# A helical minibinder on the surface of ECs1072

The surface this binder covers combines helices and a loop, with aromatic side chains and alanines lying among charged residues. It belongs to an ECs1072 family phage-associated protein from Enterobacterales. All structures and binding outcomes here are computed predictions, not experimental measurements.

Target sequence: MCLRIKSVGFTVILPLVPNLPPVYPDGSYTCGPRRFDMSVLQSLFESHARNVAKVNKWYSKGDALPTLKAWIRAEQLVRLDVLLMKHRKEYATDWEPLLGANAVTHLMFLRTGWTPELISHLSFDDILLVLQQDLAGVKIPEGEIQVPQYVAAELQQLKLLPYQIEWPPHSKGEWDPSLCETALGLRRPA

Starting binder, 88 residues: MSKVVAGLNSEEKKSYLNAQLAFLVGVNEDATLEEMRESIKNLAKAYDADVIRNGIEVLKEAYKQSSGKEAETIKKMINILEETLAEM

Modelled complex:
Amino acid sequence: MCLRIKSVGFTVILPLVPNLPPVYPDGSYTCGPRRFDMSVLQSLFESHARNVAKVNKWYSKGDALPTLKAWIRAEQLVRLDVLLMKHRKEYATDWEPLLGANAVTHLMFLRTGWTPELISHLSFDDILLVLQQDLAGVKIPEGEIQVPQYVAAELQQLKLLPYQIEWPPHSKGEWDPSLCETALGLRRPA
Amino acid sequence: MSKVVAGLNSEEKKSYLNAQLAFLVGVNEDATLEEMRESIKNLAKAYDADVIRNGIEVLKEAYKQSSGKEAETIKKMINILEETLAEM
């Protein structure tokens, strides 16, 4: 039986003029780094959206729904990264920096009392289910992450709630923890 | 053509296409040529030739500032858009 993961974060309140992955015509990308002036969290959000789309082959094929799904899932993954950043800040030590799977495993251990061995056998979907209230409680300041303007327009036109969308299980590699860790300087870029 | 795109003026259409192409550069780095053709040709159906020409110009500028896998992807996407434009 498929377990459905719902993400409702940003779909209800969309910015009037969203500025998402650098668009070349506004000039914000013309000098130096391609994402000049973007927040670290926005850049991370965009990286997750591209990776989710790439892994699932969710790109536009004449309709917007595959792309919308990638952005909605990316928002949930950003919430997970924020949750794990808080966790590392509180619990990481010089002996164990809580990178990648270790951050999730340790948080799950503290949350459940389950052994790391048991946790290591859980699917990512089960992990998200256990953490769903923690994820819902993550607060991302309004406007800190924004979807592309074309995505925002399609979401308004479609008027679907996330729970009305058919979600497959998370694919292997869909959550790439190195995206956040590299952005924070905790890991060298690959 | 998408209903959202059909209601846009020329400047808005260019902005939308450019954002979609920027997203696809990253997504298409591991795509086969056939997958890339499918995504680009389906995307282009929503836009007229002038908007597509603008998208090509933007990608050519991005190509100058790119390297490695990203540059190869952009080059392939430009070629596919040029094929699409020729078929219009």

Binder helix 1 meets target A153, E154 and Q157. Helix 2 runs from target Y150 past A53 to Y59, and helix 3 follows the target loop from K57 to K61. Each design is compared with the baseline, the best design so far. Target residues are labelled as such, and all others belong to the binder.

## Target Y150 and the loop around target K61

The first design combines A19V, E38Q and N42H, and predicted binding is weaker. In helix 2, V19 keeps alanine's contact with target Y150 and adds target Y29 and P148. In helix 3, Q38 largely lets go of target K61, while H42 rests against it as asparagine did. Any of the three substitutions could be responsible.

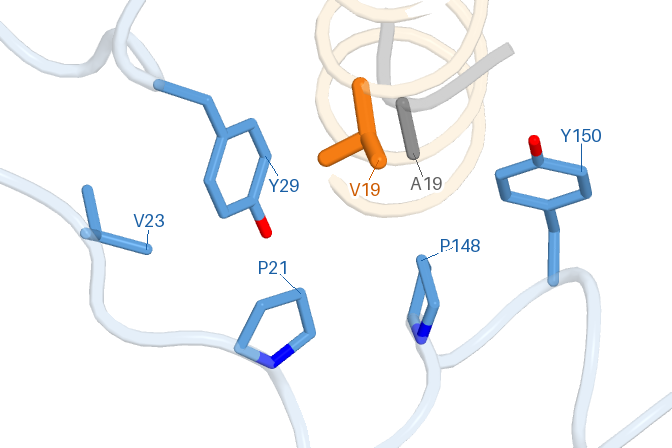
A19V near target Y29, P148 and Y150, with the old side chain gray, the new one orange and target residues blue. Each close-up shows one of several predicted models, with close polar atoms joined by dashes; the text goes by what most predictions agree on, which may be fewer bonds.

N42L alone is predicted to be harmful. Leucine still lies against target K61, and the binder shifts so that A22 meets target Y29. Trading an amide for a hydrocarbon of similar size apparently brings no advantage beside this lysine.

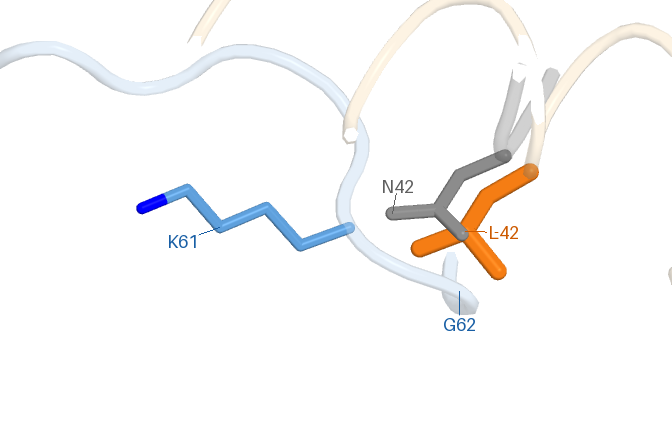
N42L beside target K61 and G62.

With Y16H in helix 2, predicted affinity decreases. Tyrosine spans target Q149, Y150 and A153, whereas the smaller histidine retains only target Y150. The binder also moves and E35 no longer rests on target K57, so the cost need not be local.

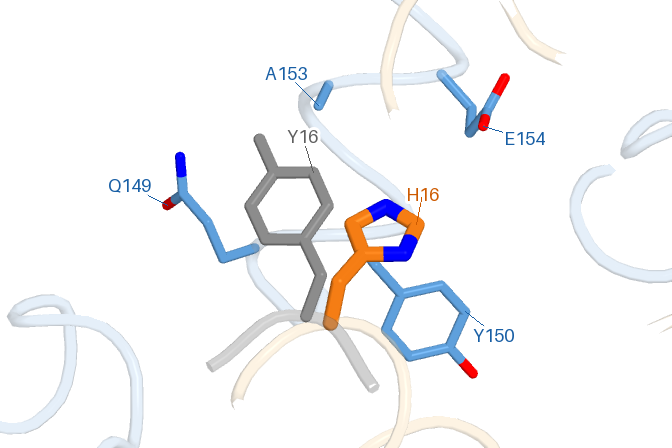
Y16H near target Q149, Y150 and A153.

Together, Q20E, E35D and S39T are predicted to destabilize the complex. Position 20 stays against target Y150, and T39 adds target S60 to serine's contact with target Y59. The shorter acid at position 35 gives up its salt bridge to target K57 and lies on target Y59. That lost charge pair is a plausible cause, though it is not tested alone.

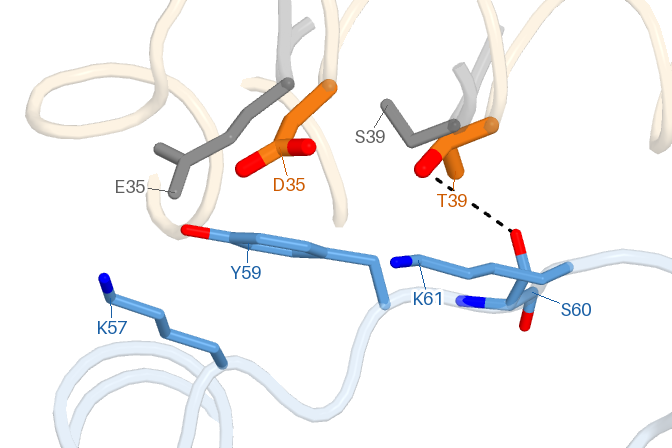
E35D and S39T along target K57, Y59, S60 and K61.

N42G is predicted to be helpful, and this design replaces the starting binder as the baseline. Asparagine lay against target K61, but glycine only grazes target K61 and G62. The binder settles differently, and E38 gains a salt bridge to that lysine. Removing the side chain may let helix 3 sit better against the loop, which would also fit the results with leucine and histidine.

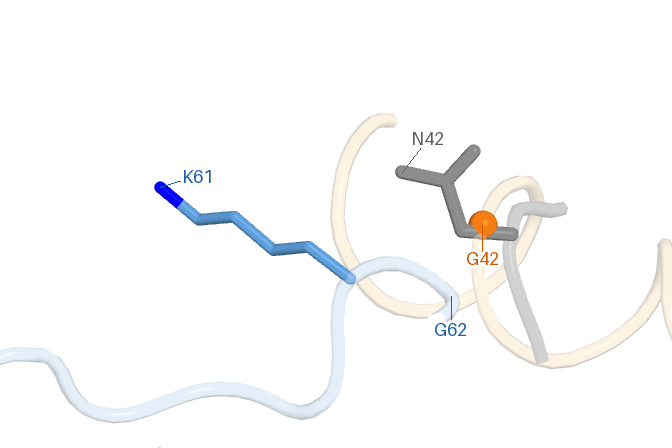
N42G beside target K61 and G62.

## The binder's N-terminus and helix 3

The pair M1S and E38D is predicted to stabilize the complex, and both are carried forward. Methionine merely brushed target G62, whereas S1 hydrogen bonds to target E154 through both backbone and side chain, as S2 loses its own bond there. D38 gives up the salt bridge to target K61. Elsewhere, E29 pairs with target K54, A31 meets target Y59, and E35 loses its packing against target K57. The gain cannot be assigned to either substitution alone.

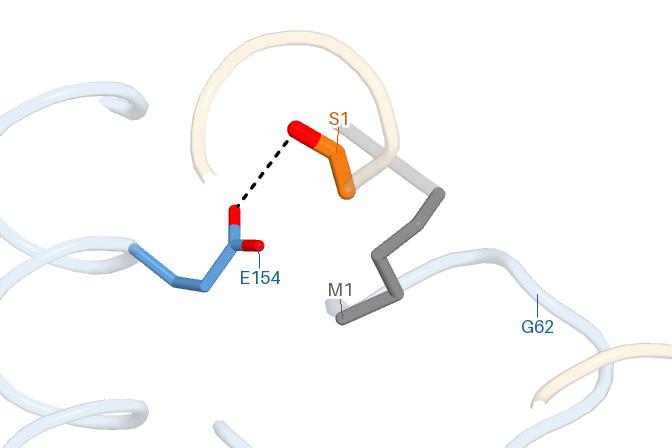
M1S near target G62 and E154, with the old binder laid onto the new pose.

Under the reversions S1M and G42N, predicted binding is far weaker. The hydrogen bonds from position 1 to target E154 vanish, N42 returns to target K61, and S39 loses its hydrogen bond to the backbone of target S60. This supports keeping S1 and G42 without separating their contributions.

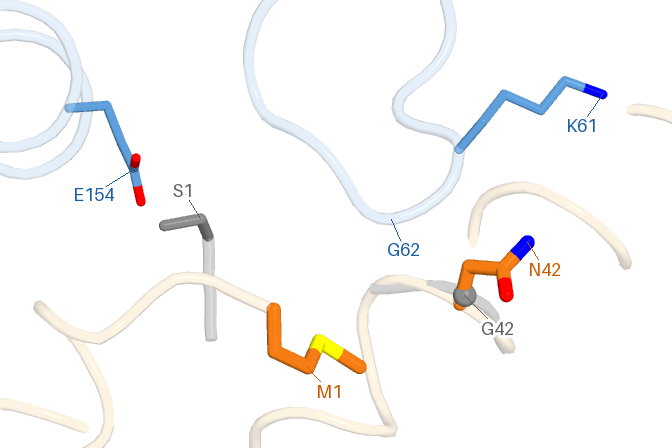
S1M and G42N with target K61, G62 and E154.

A design with V4F and L43H is inferior by the score. In helix 1, F4 keeps target A153 and Q157 but loses target E154. Where leucine hardly reached the loop, H43 hydrogen bonds to target S60 and G62. Meanwhile, S1 loses a hydrogen bond to target E154, Y16 leaves target A153, and D30 loses its salt bridge to target K54. The new bonds may not repay those losses.

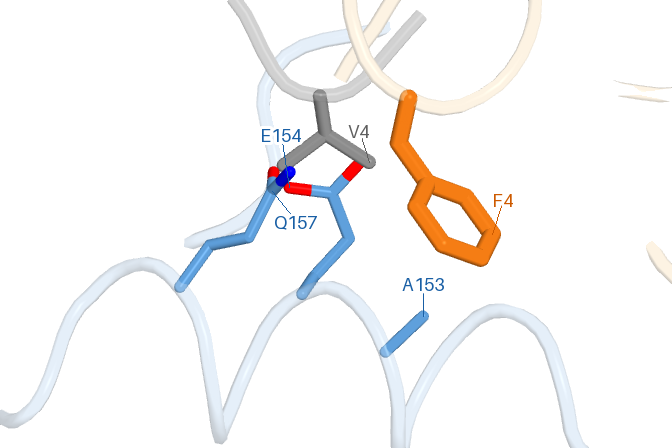
V4F against target A153, E154 and Q157.

## Helix 2 across target W71 and Y59

Y16M, F23M and E70I together are predicted to be very harmful. The binder can no longer be placed reliably, so its new contacts are unknown. E70 in helix 5 had no lasting target contact, but Y16 lay by target Y150, and F23 sat against target A49, R50, A53 and W71. Replacing flat rings with flexible chains may remove an anchor.

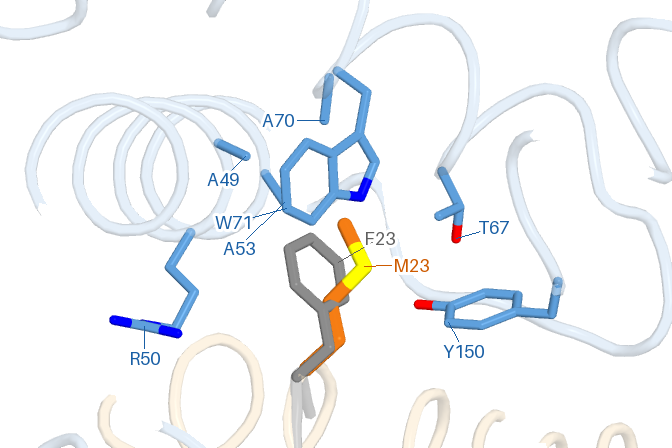
F23M near target A49, R50, A53 and W71, with the variant laid onto the earlier design's pose.

With G7K, N28L and S66A, predicted affinity increases, and all three join the baseline. Positions 7 and 66 make no steady contact before or after. At the end of helix 2, L28 lies against target Y59, which asparagine scarcely reached. A nonpolar side chain suits an aromatic ring, making this a reasonable explanation, although the other two substitutions may contribute.

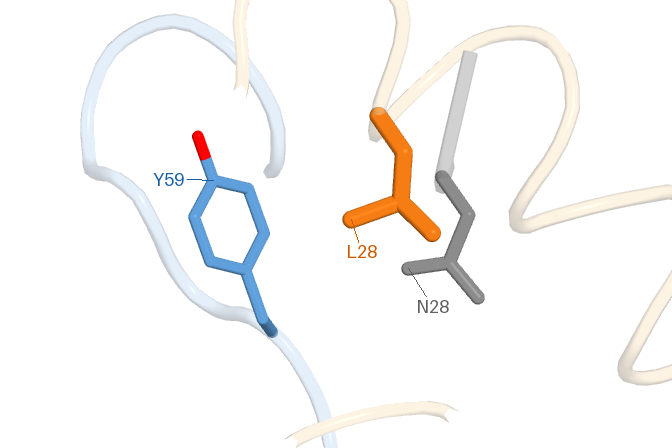
N28L beside target Y59.

Combining F23M with S39D is predicted to destabilize the complex severely. Again, no reliable binding arrangement emerges. The substitutions remove the ring beside target W71 and the hydroxyl that bonded to the backbone of target S60. Both designs containing F23M lose a defined pose, which suggests that the phenylalanine matters.

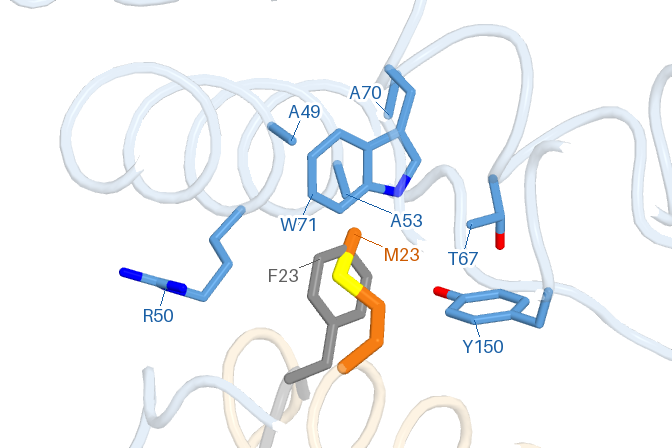
F23M among target A49, R50, A53 and W71.

A22M is predicted to be harmless but brings no gain, so the baseline stays. Like alanine, methionine only skims target R50, so the longer side chain seems to find little to hold. A hydrogen bond appears between K7 and target Q157 without evident benefit.

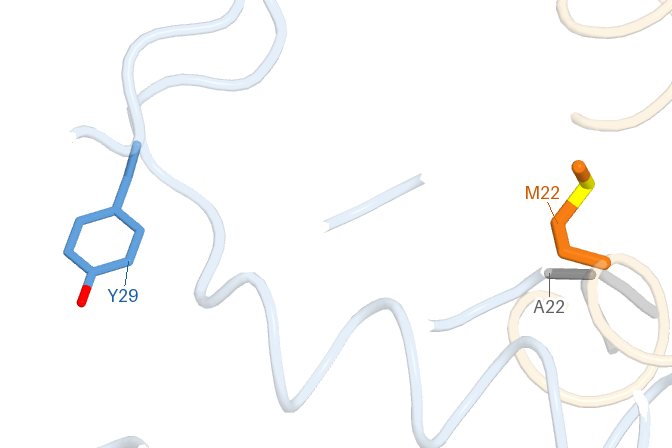
A22M with target Y29.

## Around the target helix from Q149 to Q157

Predicted binding weakens with S1Y, D38Q and S39D. Y1 lies along target G62, D63, A64 and E154 and hydrogen bonds to target G62 and T67, but serine's bonds to target E154 are gone. Q38 draws away from target K61, while D39 touches target Y59 and bonds to target S60 and K61. The added contacts do not explain the decline, though the lost ones, or the cost of taking aspartate out of water, might.

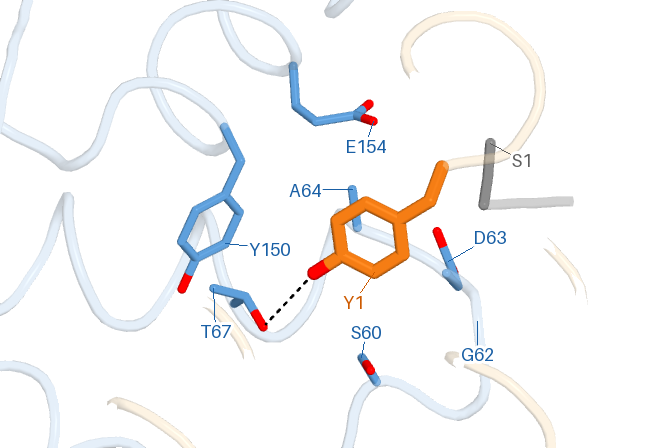
S1Y near target G62, D63, A64, T67 and E154.

V4L leaves predicted affinity about the same and is not kept. Leucine retains target A153 and E154 but loses target Q157. As the binder shifts, S1 loses a hydrogen bond to target E154 and Y16 leaves target A153, so neither contact appears indispensable.

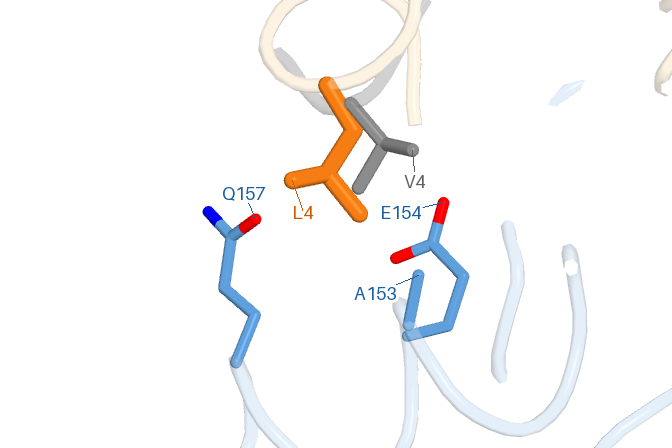
V4L against target A153, E154 and Q157.

Q20E with A62V is level with the baseline by the score, and neither is adopted. Glutamate rests on target Y150 as the similarly shaped glutamine did, position 62 in helix 4 makes no steady contact, and K7 again bonds to target Q157. This hints that Q20E was not the main problem when combined with E35D and S39T.

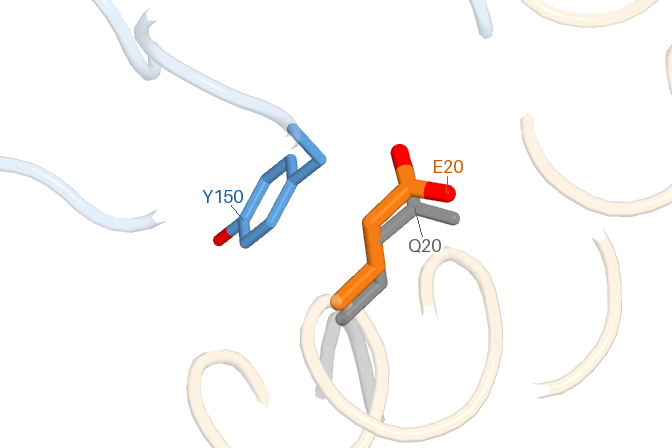
Q20E beside target Y150.

S15E and Y16G together are predicted to be neutral, leaving the baseline as it is. Position 15 loses a faint contact with target Q149. Glycine gives up tyrosine's packing across target Q149, Y150 and A153, while D30 gains packing against target K54. The contacts do not explain why this is tolerated when Y16H, in an earlier baseline, was not.

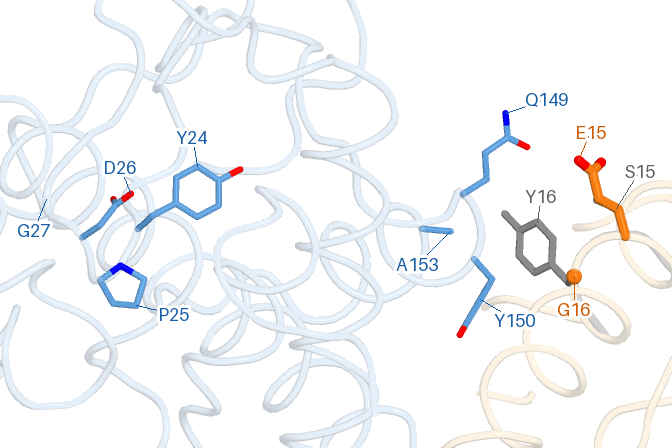
Y16G and S15E near target Y24, P25, Q149, Y150 and A153.

## The whole interface

The best design carries M1S, G7K, N28L, E38D, N42G and S66A. It is far superior to the start by the score, and its interface is predicted with confidence.

Final sequence: SSKVVAKLNSEEKKSYLNAQLAFLVGVLEDATLEEMRDSIKGLAKAYDADVIRNGIEVLKEAYKQASGKEAETIKKMINILEETLAEM

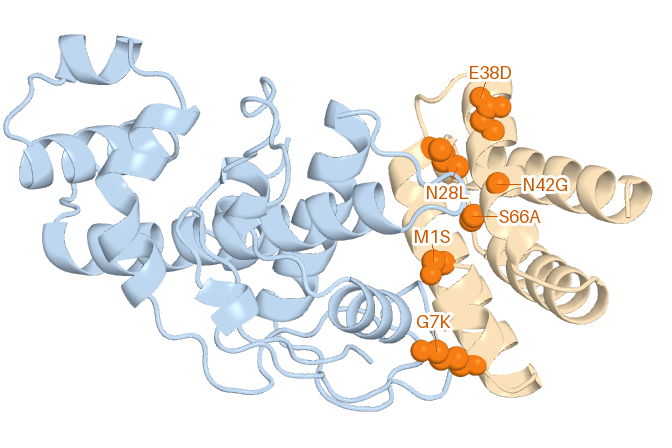
The final complex, with the target pale blue, the binder pale orange and side chains that differ from the start as orange spheres.

The predictions favor a nonpolar center on helix 2, with aromatic F23 against target A49, R50, A53 and W71, and aliphatic V27 and L28 on target Y59. Around it, the best model places acids by lysines: E29 and D30 at target K54, and E35 at target K57. Small residues complete the fit, with S1 bonding to target E154, S39 bonding to the backbone of target S60, and glycine at position 42. Of the retained substitutions, only N42G shows its predicted benefit in isolation.

Position 4 accepts valine or leucine, positions 20 and 22 allow some variation, and the evidence at position 16 is mixed. The predictions argue against larger side chains at position 42 and, from combined substitutions only, against replacing F23 or S39, shortening E35, or placing bulky rings at positions 1, 4 and 43. On this surface, extra contacts do not by themselves mean stronger predicted binding.